Side-chain replacements in a nanobody designed against peptide deformylase

The target is peptide deformylase from Bacillota, possibly a single domain of it: MAIRDIVKDGDPLLRKHSRDVDKFDGKLHALLNDMLQTMRIADGVGIAAPQVGILRKAVICELEVEGSEEGEILEMINPVITAKSGEQVGMEGCLSVPGKHCEVLRPEKVSVEFQDRFGAKHSRTFVGFNAVVASHEIDHLSGILFYDKEVKEGK

The starting binder is a nanobody, numbered sequentially along its chain: QVQLQESGGGLVQAGGSLRLSCAGSGRTDSFGLMAWFRQAPGKEREFVSSIYMADGSAVYRDSVKGRFTIARDNAANAVYLQMNSLKPEDTAVYYCAALDSRTGYYYWGQGTQVTVSS

All structures and binding outcomes here come from computation rather than experiment.

The first candidate carries p.Ala54Gly in CDR2, which is predicted to make binding much weaker. Binder Ala54 rests against target Glu72, whereas the glycine variant cannot be placed reliably on the target. Losing the methyl group probably removes a useful contact and loosens the loop. The starting design remains the baseline.

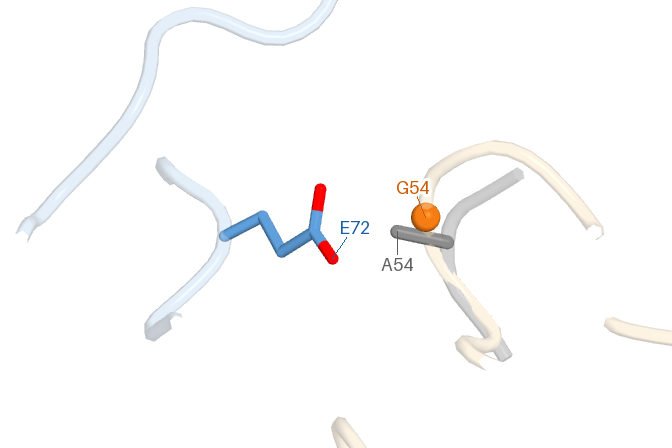
Binder p.Ala54Gly near target Glu72, with the old side chain gray, the new one orange and target residues blue. These views use one predicted model apiece and draw its polar contacts as dashes; the text goes by what most predictions agree on, which may be fewer bonds.

The next candidate combines p.Ser57Arg in CDR2 with p.Leu99Met in CDR3, and predicted binding deteriorates sharply. In the baseline, Ser57 only grazes target Arg124, and Leu99 lies against target Arg117. The variant has no dependable binding mode. A new arginine could repel Arg124, and flexible methionine could fit less snugly than leucine, but the two effects cannot be separated.

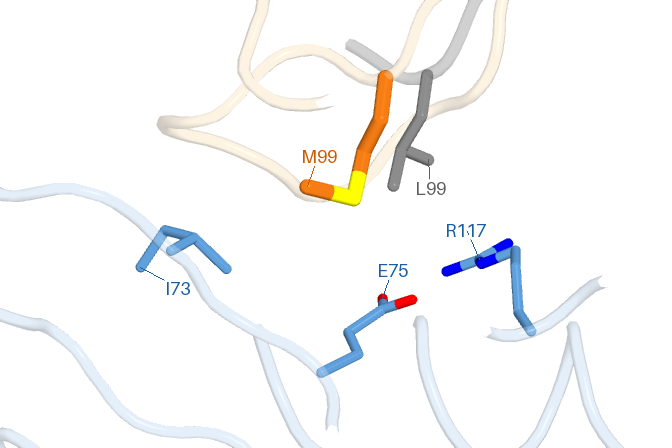
Binder p.Leu99Met with target Ile73, Glu75 and Arg117.

With p.Met53Leu in CDR2 and p.Tyr105Glu in CDR3, modelled recognition of the target is better. Binder position 53 makes no persistent target contact with either side chain. Tyr105 brushes target Asn33, and Glu105 has no regular partner. The contacts do not explain the gain, and neither replacement can be credited alone. Both enter the baseline.

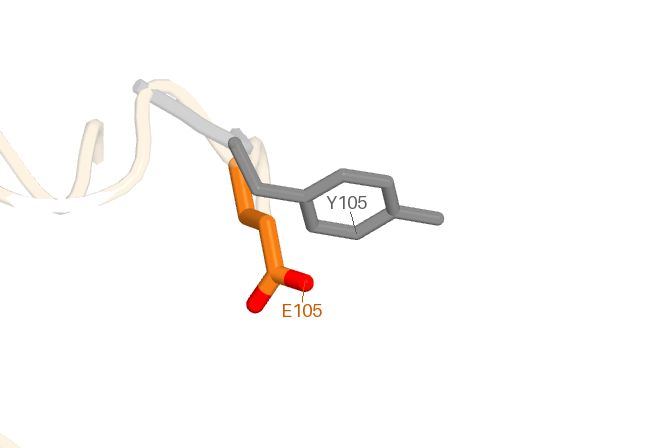
Binder p.Tyr105Glu, with no target residue close enough to be drawn.

After p.Asp55Trp in CDR2 and p.Arg102Asp in CDR3, expected binding is far worse than that of the baseline. Binder Asp55 forms a salt bridge with target Arg124, while Arg102 forms one with target Glu70 despite lying near the positive target Arg40. The variant's position is uncertain. Neither new side chain can keep the original charge pairing, so either could be responsible, and both are dropped.

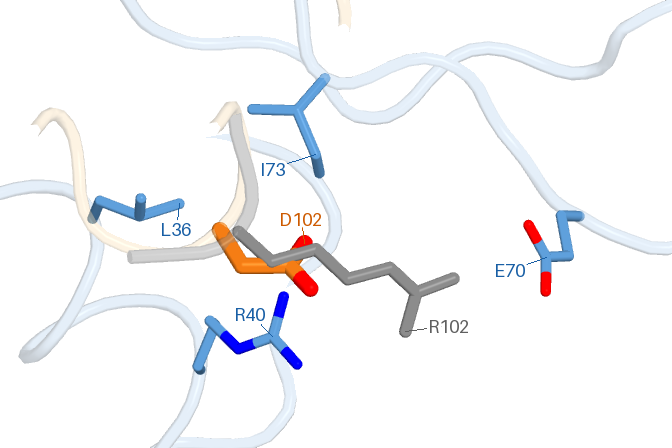
Binder p.Arg102Asp, overlaid on the earlier pose, with target Leu36, Arg40, Glu70 and Ile73.

On this prediction, p.Tyr52Ala in CDR2 would weaken binding greatly. The binder's tyrosine lies against Leu74 and His122 on the target's strands, and with alanine no convincing complex emerges. A methyl group is presumably too small to cover the surface that the ring occupies.

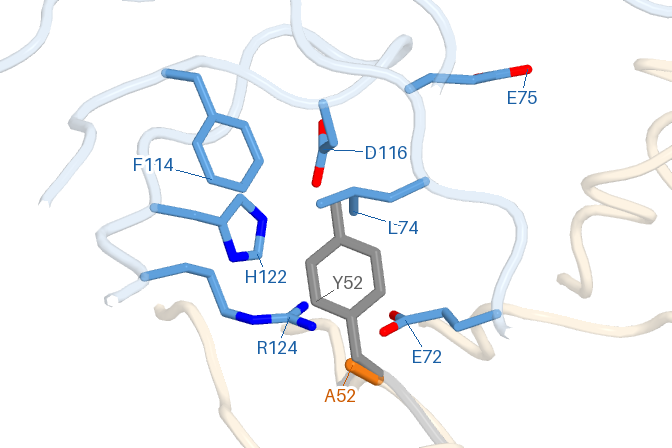
Binder p.Tyr52Ala, overlaid on the earlier pose, with target residues including Leu74, Phe114 and His122.

Applied alone, p.Arg102Asp causes a steep decline in computed binding and leaves the binder without a settled orientation. Aspartate might seem a good partner for target Arg40, but it also puts negative charge where the arginine paired with target Glu70, and repulsion there may dominate. This replacement suffices for a large loss, which leaves the effect of the earlier p.Asp55Trp unknown.

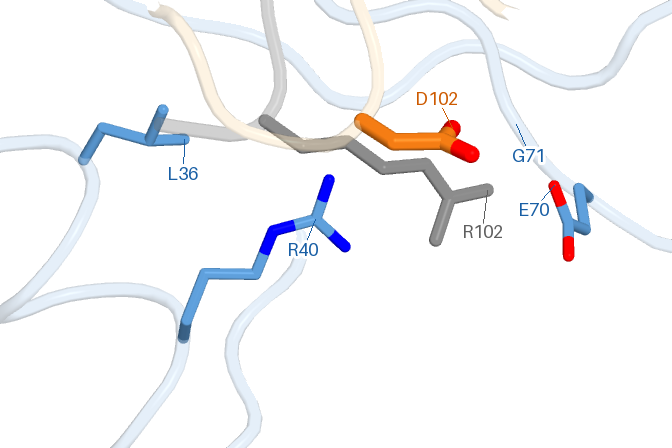
Binder p.Arg102Asp with target Leu36, Arg40, Glu70 and Gly71.

In the p.Tyr106Arg variant, a change in CDR3, predicted recognition is much poorer. Binder Tyr106 leans against target His29 and hydrogen-bonds to it, while the arginine variant yields no trustworthy arrangement. Target Arg117 is nearby, so an added positive charge is plausibly unwelcome.

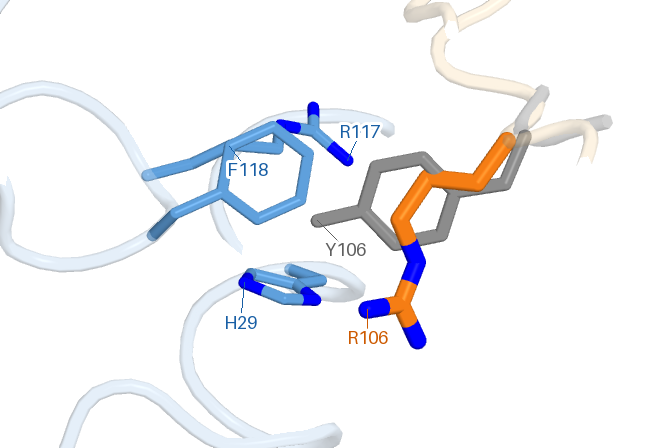
Binder p.Tyr106Arg with target His29, Arg117 and Phe118.

Modelled binding after p.Arg102His is about on par with that of the baseline. The salt bridge to target Glu70 disappears, but so does the close approach of like charges at target Arg40. The binder's histidine instead hydrogen-bonds to Arg40 and touches target Ile73. These changes appear to offset one another, suggesting that the salt bridge is replaceable. The baseline keeps Arg102.

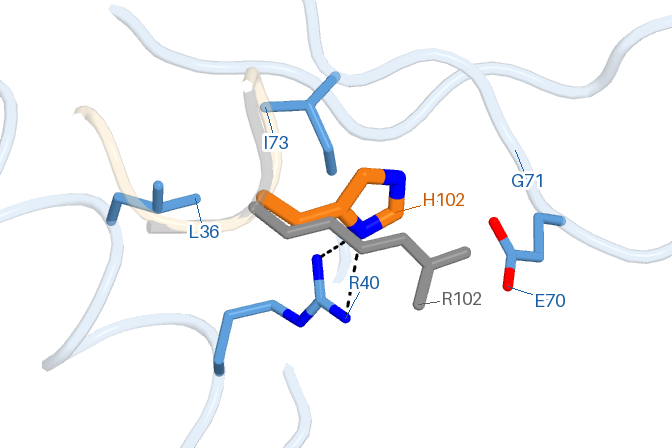
Binder p.Arg102His with target Arg40, Glu70 and Ile73.

The replacement p.Leu33Asn in CDR1 is predicted to make binding far weaker. Binder Leu33 sits against target Asp116 and Phe118, and the asparagine variant finds no clear footing. Although the two side chains are similar in size, a polar amide is probably a poor substitute for hydrocarbon beside a phenyl ring.

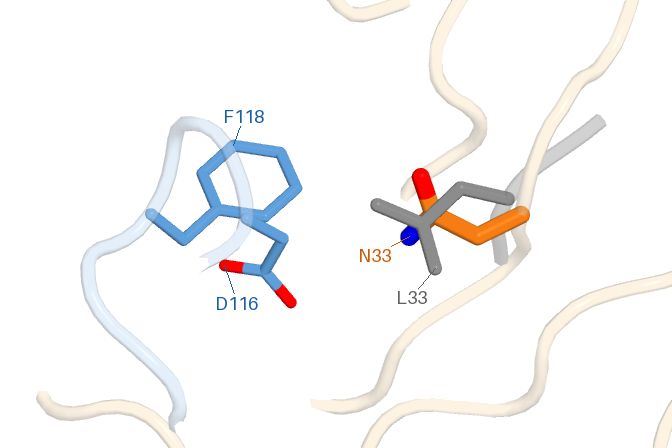
Binder p.Leu33Asn, overlaid on the earlier pose, with target Asp116 and Phe118.

With p.Gly104Ile in CDR3, expected binding falls well below the baseline. Binder Gly104 makes backbone hydrogen bonds to target Asn33 and Arg117, whereas the isoleucine variant has no well-defined placement. Glycine lets a backbone approach closely, and a bulky branched side chain would likely crowd the target helix or distort the loop.

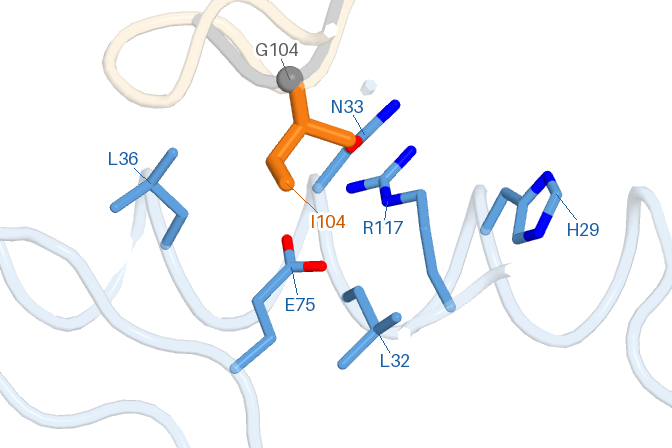
Binder p.Gly104Ile, overlaid on the earlier pose, with target residues including His29, Asn33 and Arg117.

In the p.Tyr52Ser variant, computed recognition is far poorer. The contacts of binder Tyr52 with target Leu74 and His122 give way to an unresolved interface. Serine retains a hydroxyl but has neither the ring nor its reach, which, together with the alanine result, points to the value of a large contact surface.

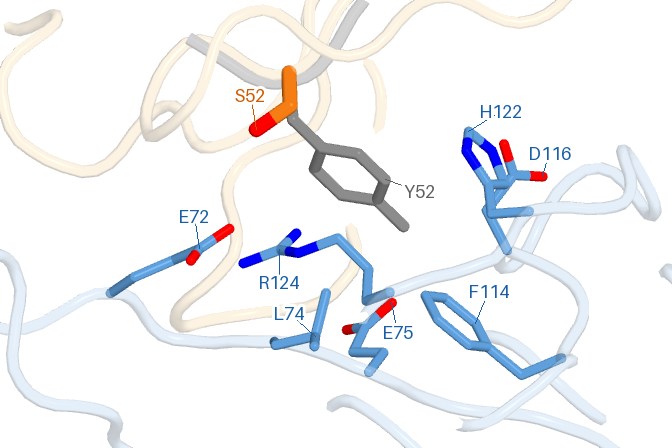
Binder p.Tyr52Ser, overlaid on the earlier pose, with target residues including Leu74, Phe114 and His122.

Predicted binding after p.Ala54Val is better than that of the baseline. Valine keeps the alanine's contact with target Glu72 and also reaches Val65 in a target loop. Across glycine, alanine and valine the outcome improves with size, consistent with a small space that nonpolar carbon can usefully fill. Val54 joins Leu53 and Glu105 in the baseline.

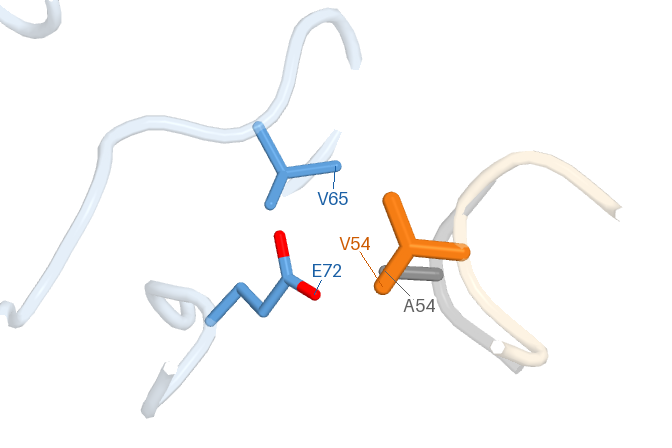
Binder p.Ala54Val with target Val65 and Glu72.

Together, p.Tyr52Thr and p.Leu99Ser would make binding much weaker, according to the prediction. In the current baseline, Tyr52 contacts target Leu74, Phe114 and His122, and Leu99 contacts target Arg117. With small polar residues at both positions, the complex cannot be modelled with confidence. The loss fits the other replacements of Tyr52, so it says little about Ser99 itself.

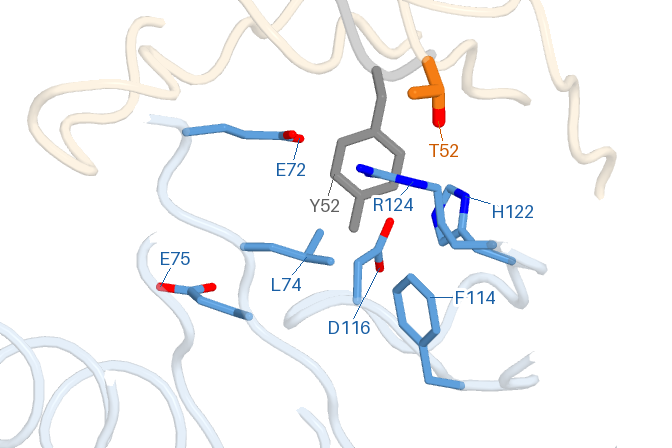
Binder p.Tyr52Thr with target residues including Leu74, Phe114 and His122.

With p.Arg102Phe, modelled binding deteriorates markedly. Binder Arg102, still close to target Arg40, now forms salt bridges with target Glu62 and Glu70, hydrogen-bonds to the backbone of Gly71 and touches Ile73. The phenylalanine variant lacks a credible docking position. Its ring cannot supply those polar bonds, and since histidine was tolerated in the previous baseline, this charged patch seems to need a polar side chain that is not acidic.

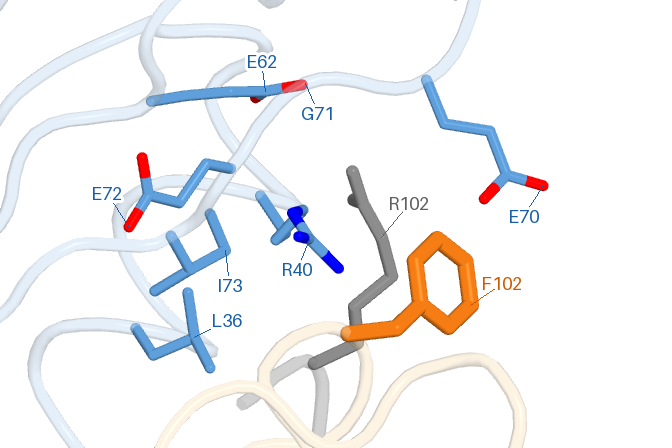
Binder p.Arg102Phe with target residues including Arg40, Glu62, Glu70 and Gly71.

When p.Tyr52Ala is applied to the Val54 baseline, expected recognition is much poorer. The ring that meets target Leu74, Phe114 and His122 is gone, and the binder's placement again becomes uncertain. The added contact from nearby binder Val54 apparently cannot compensate.

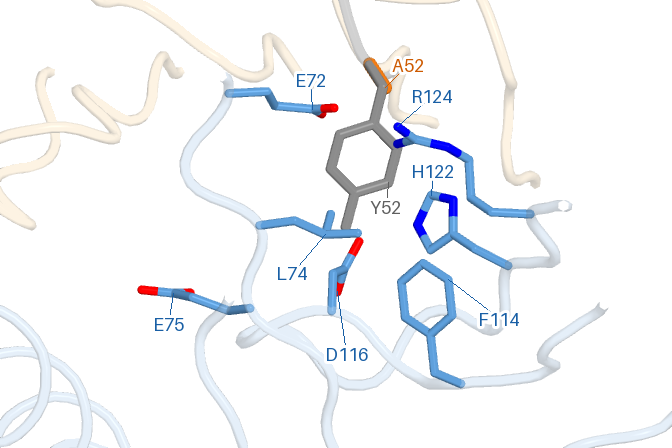
Binder p.Tyr52Ala, overlaid on the earlier pose, with target residues including Leu74, Phe114 and His122.

Predicted binding after p.Tyr106Glu is far better than that of the baseline. Binder Tyr106 offers a hydrogen bond to target His29. Glutamate preserves that bond, nestles against target His29, Arg117 and Phe118, and adds a salt bridge to Arg117. Given the large loss with arginine at this position, charge complementarity is the likely explanation. Glu106 is carried forward.

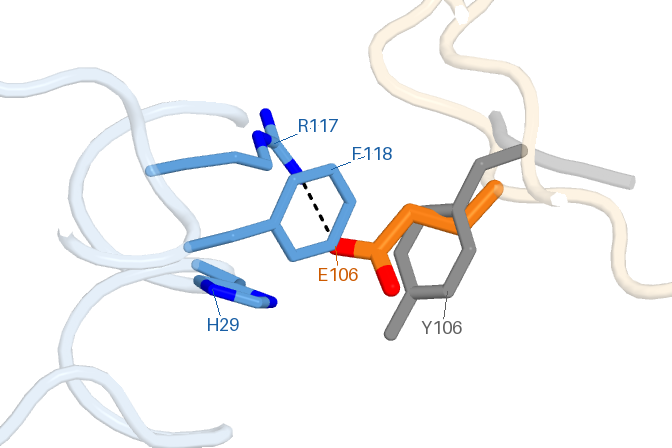
Binder p.Tyr106Glu with target His29, Arg117 and Phe118.

The best design overall carries p.Met53Leu, p.Ala54Val, p.Tyr105Glu and p.Tyr106Glu. Its interface is modelled with confidence, and it is predicted to bind far better than the starting design.

Its sequence is: QVQLQESGGGLVQAGGSLRLSCAGSGRTDSFGLMAWFRQAPGKEREFVSSIYLVDGSAVYRDSVKGRFTIARDNAANAVYLQMNSLKPEDTAVYYCAALDSRTGEEYWGQGTQVTVSS

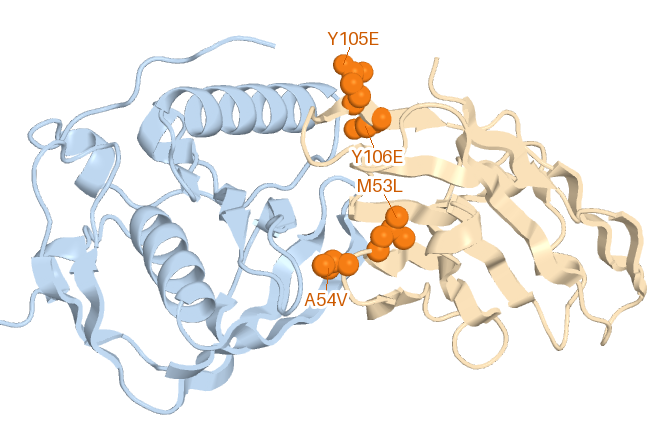
The whole final complex, with the target pale blue, the binder pale orange and side chains that differ from the start as orange spheres.

For this target, the predictions favor nonpolar contact combined with well-placed charge. In the binder's CDR1 and CDR2, they favor leucine at 33 against target Asp116 and Phe118, a large ring at 52 over target Leu74 and His122, and a compact hydrophobic residue such as valine at 54 beside target Val65 and Glu72. In CDR3, they favor glutamate at 106 to engage target His29 and Arg117, and glycine at 104 for a backbone bond to target Asn33. Position 102 faces both positive and negative target residues and accepts arginine or, in the baseline where it was tried, histidine.

Other contacts persist without having been tested individually. Binder Asp55 pairs with target Arg124, and binder Phe37, Phe47, Val59, Leu99 and Ser101 meet target Phe118, Ala120, His122, Arg117 and Ile73, respectively. Binder Leu53 and Glu105 are favored only as a pair, for reasons the contacts do not reveal.

The predictions argue against asparagine at binder position 33, small side chains at 52, glycine at 54, aspartate or phenylalanine at 102, a bulky residue such as isoleucine at 104, and positive charge at 106.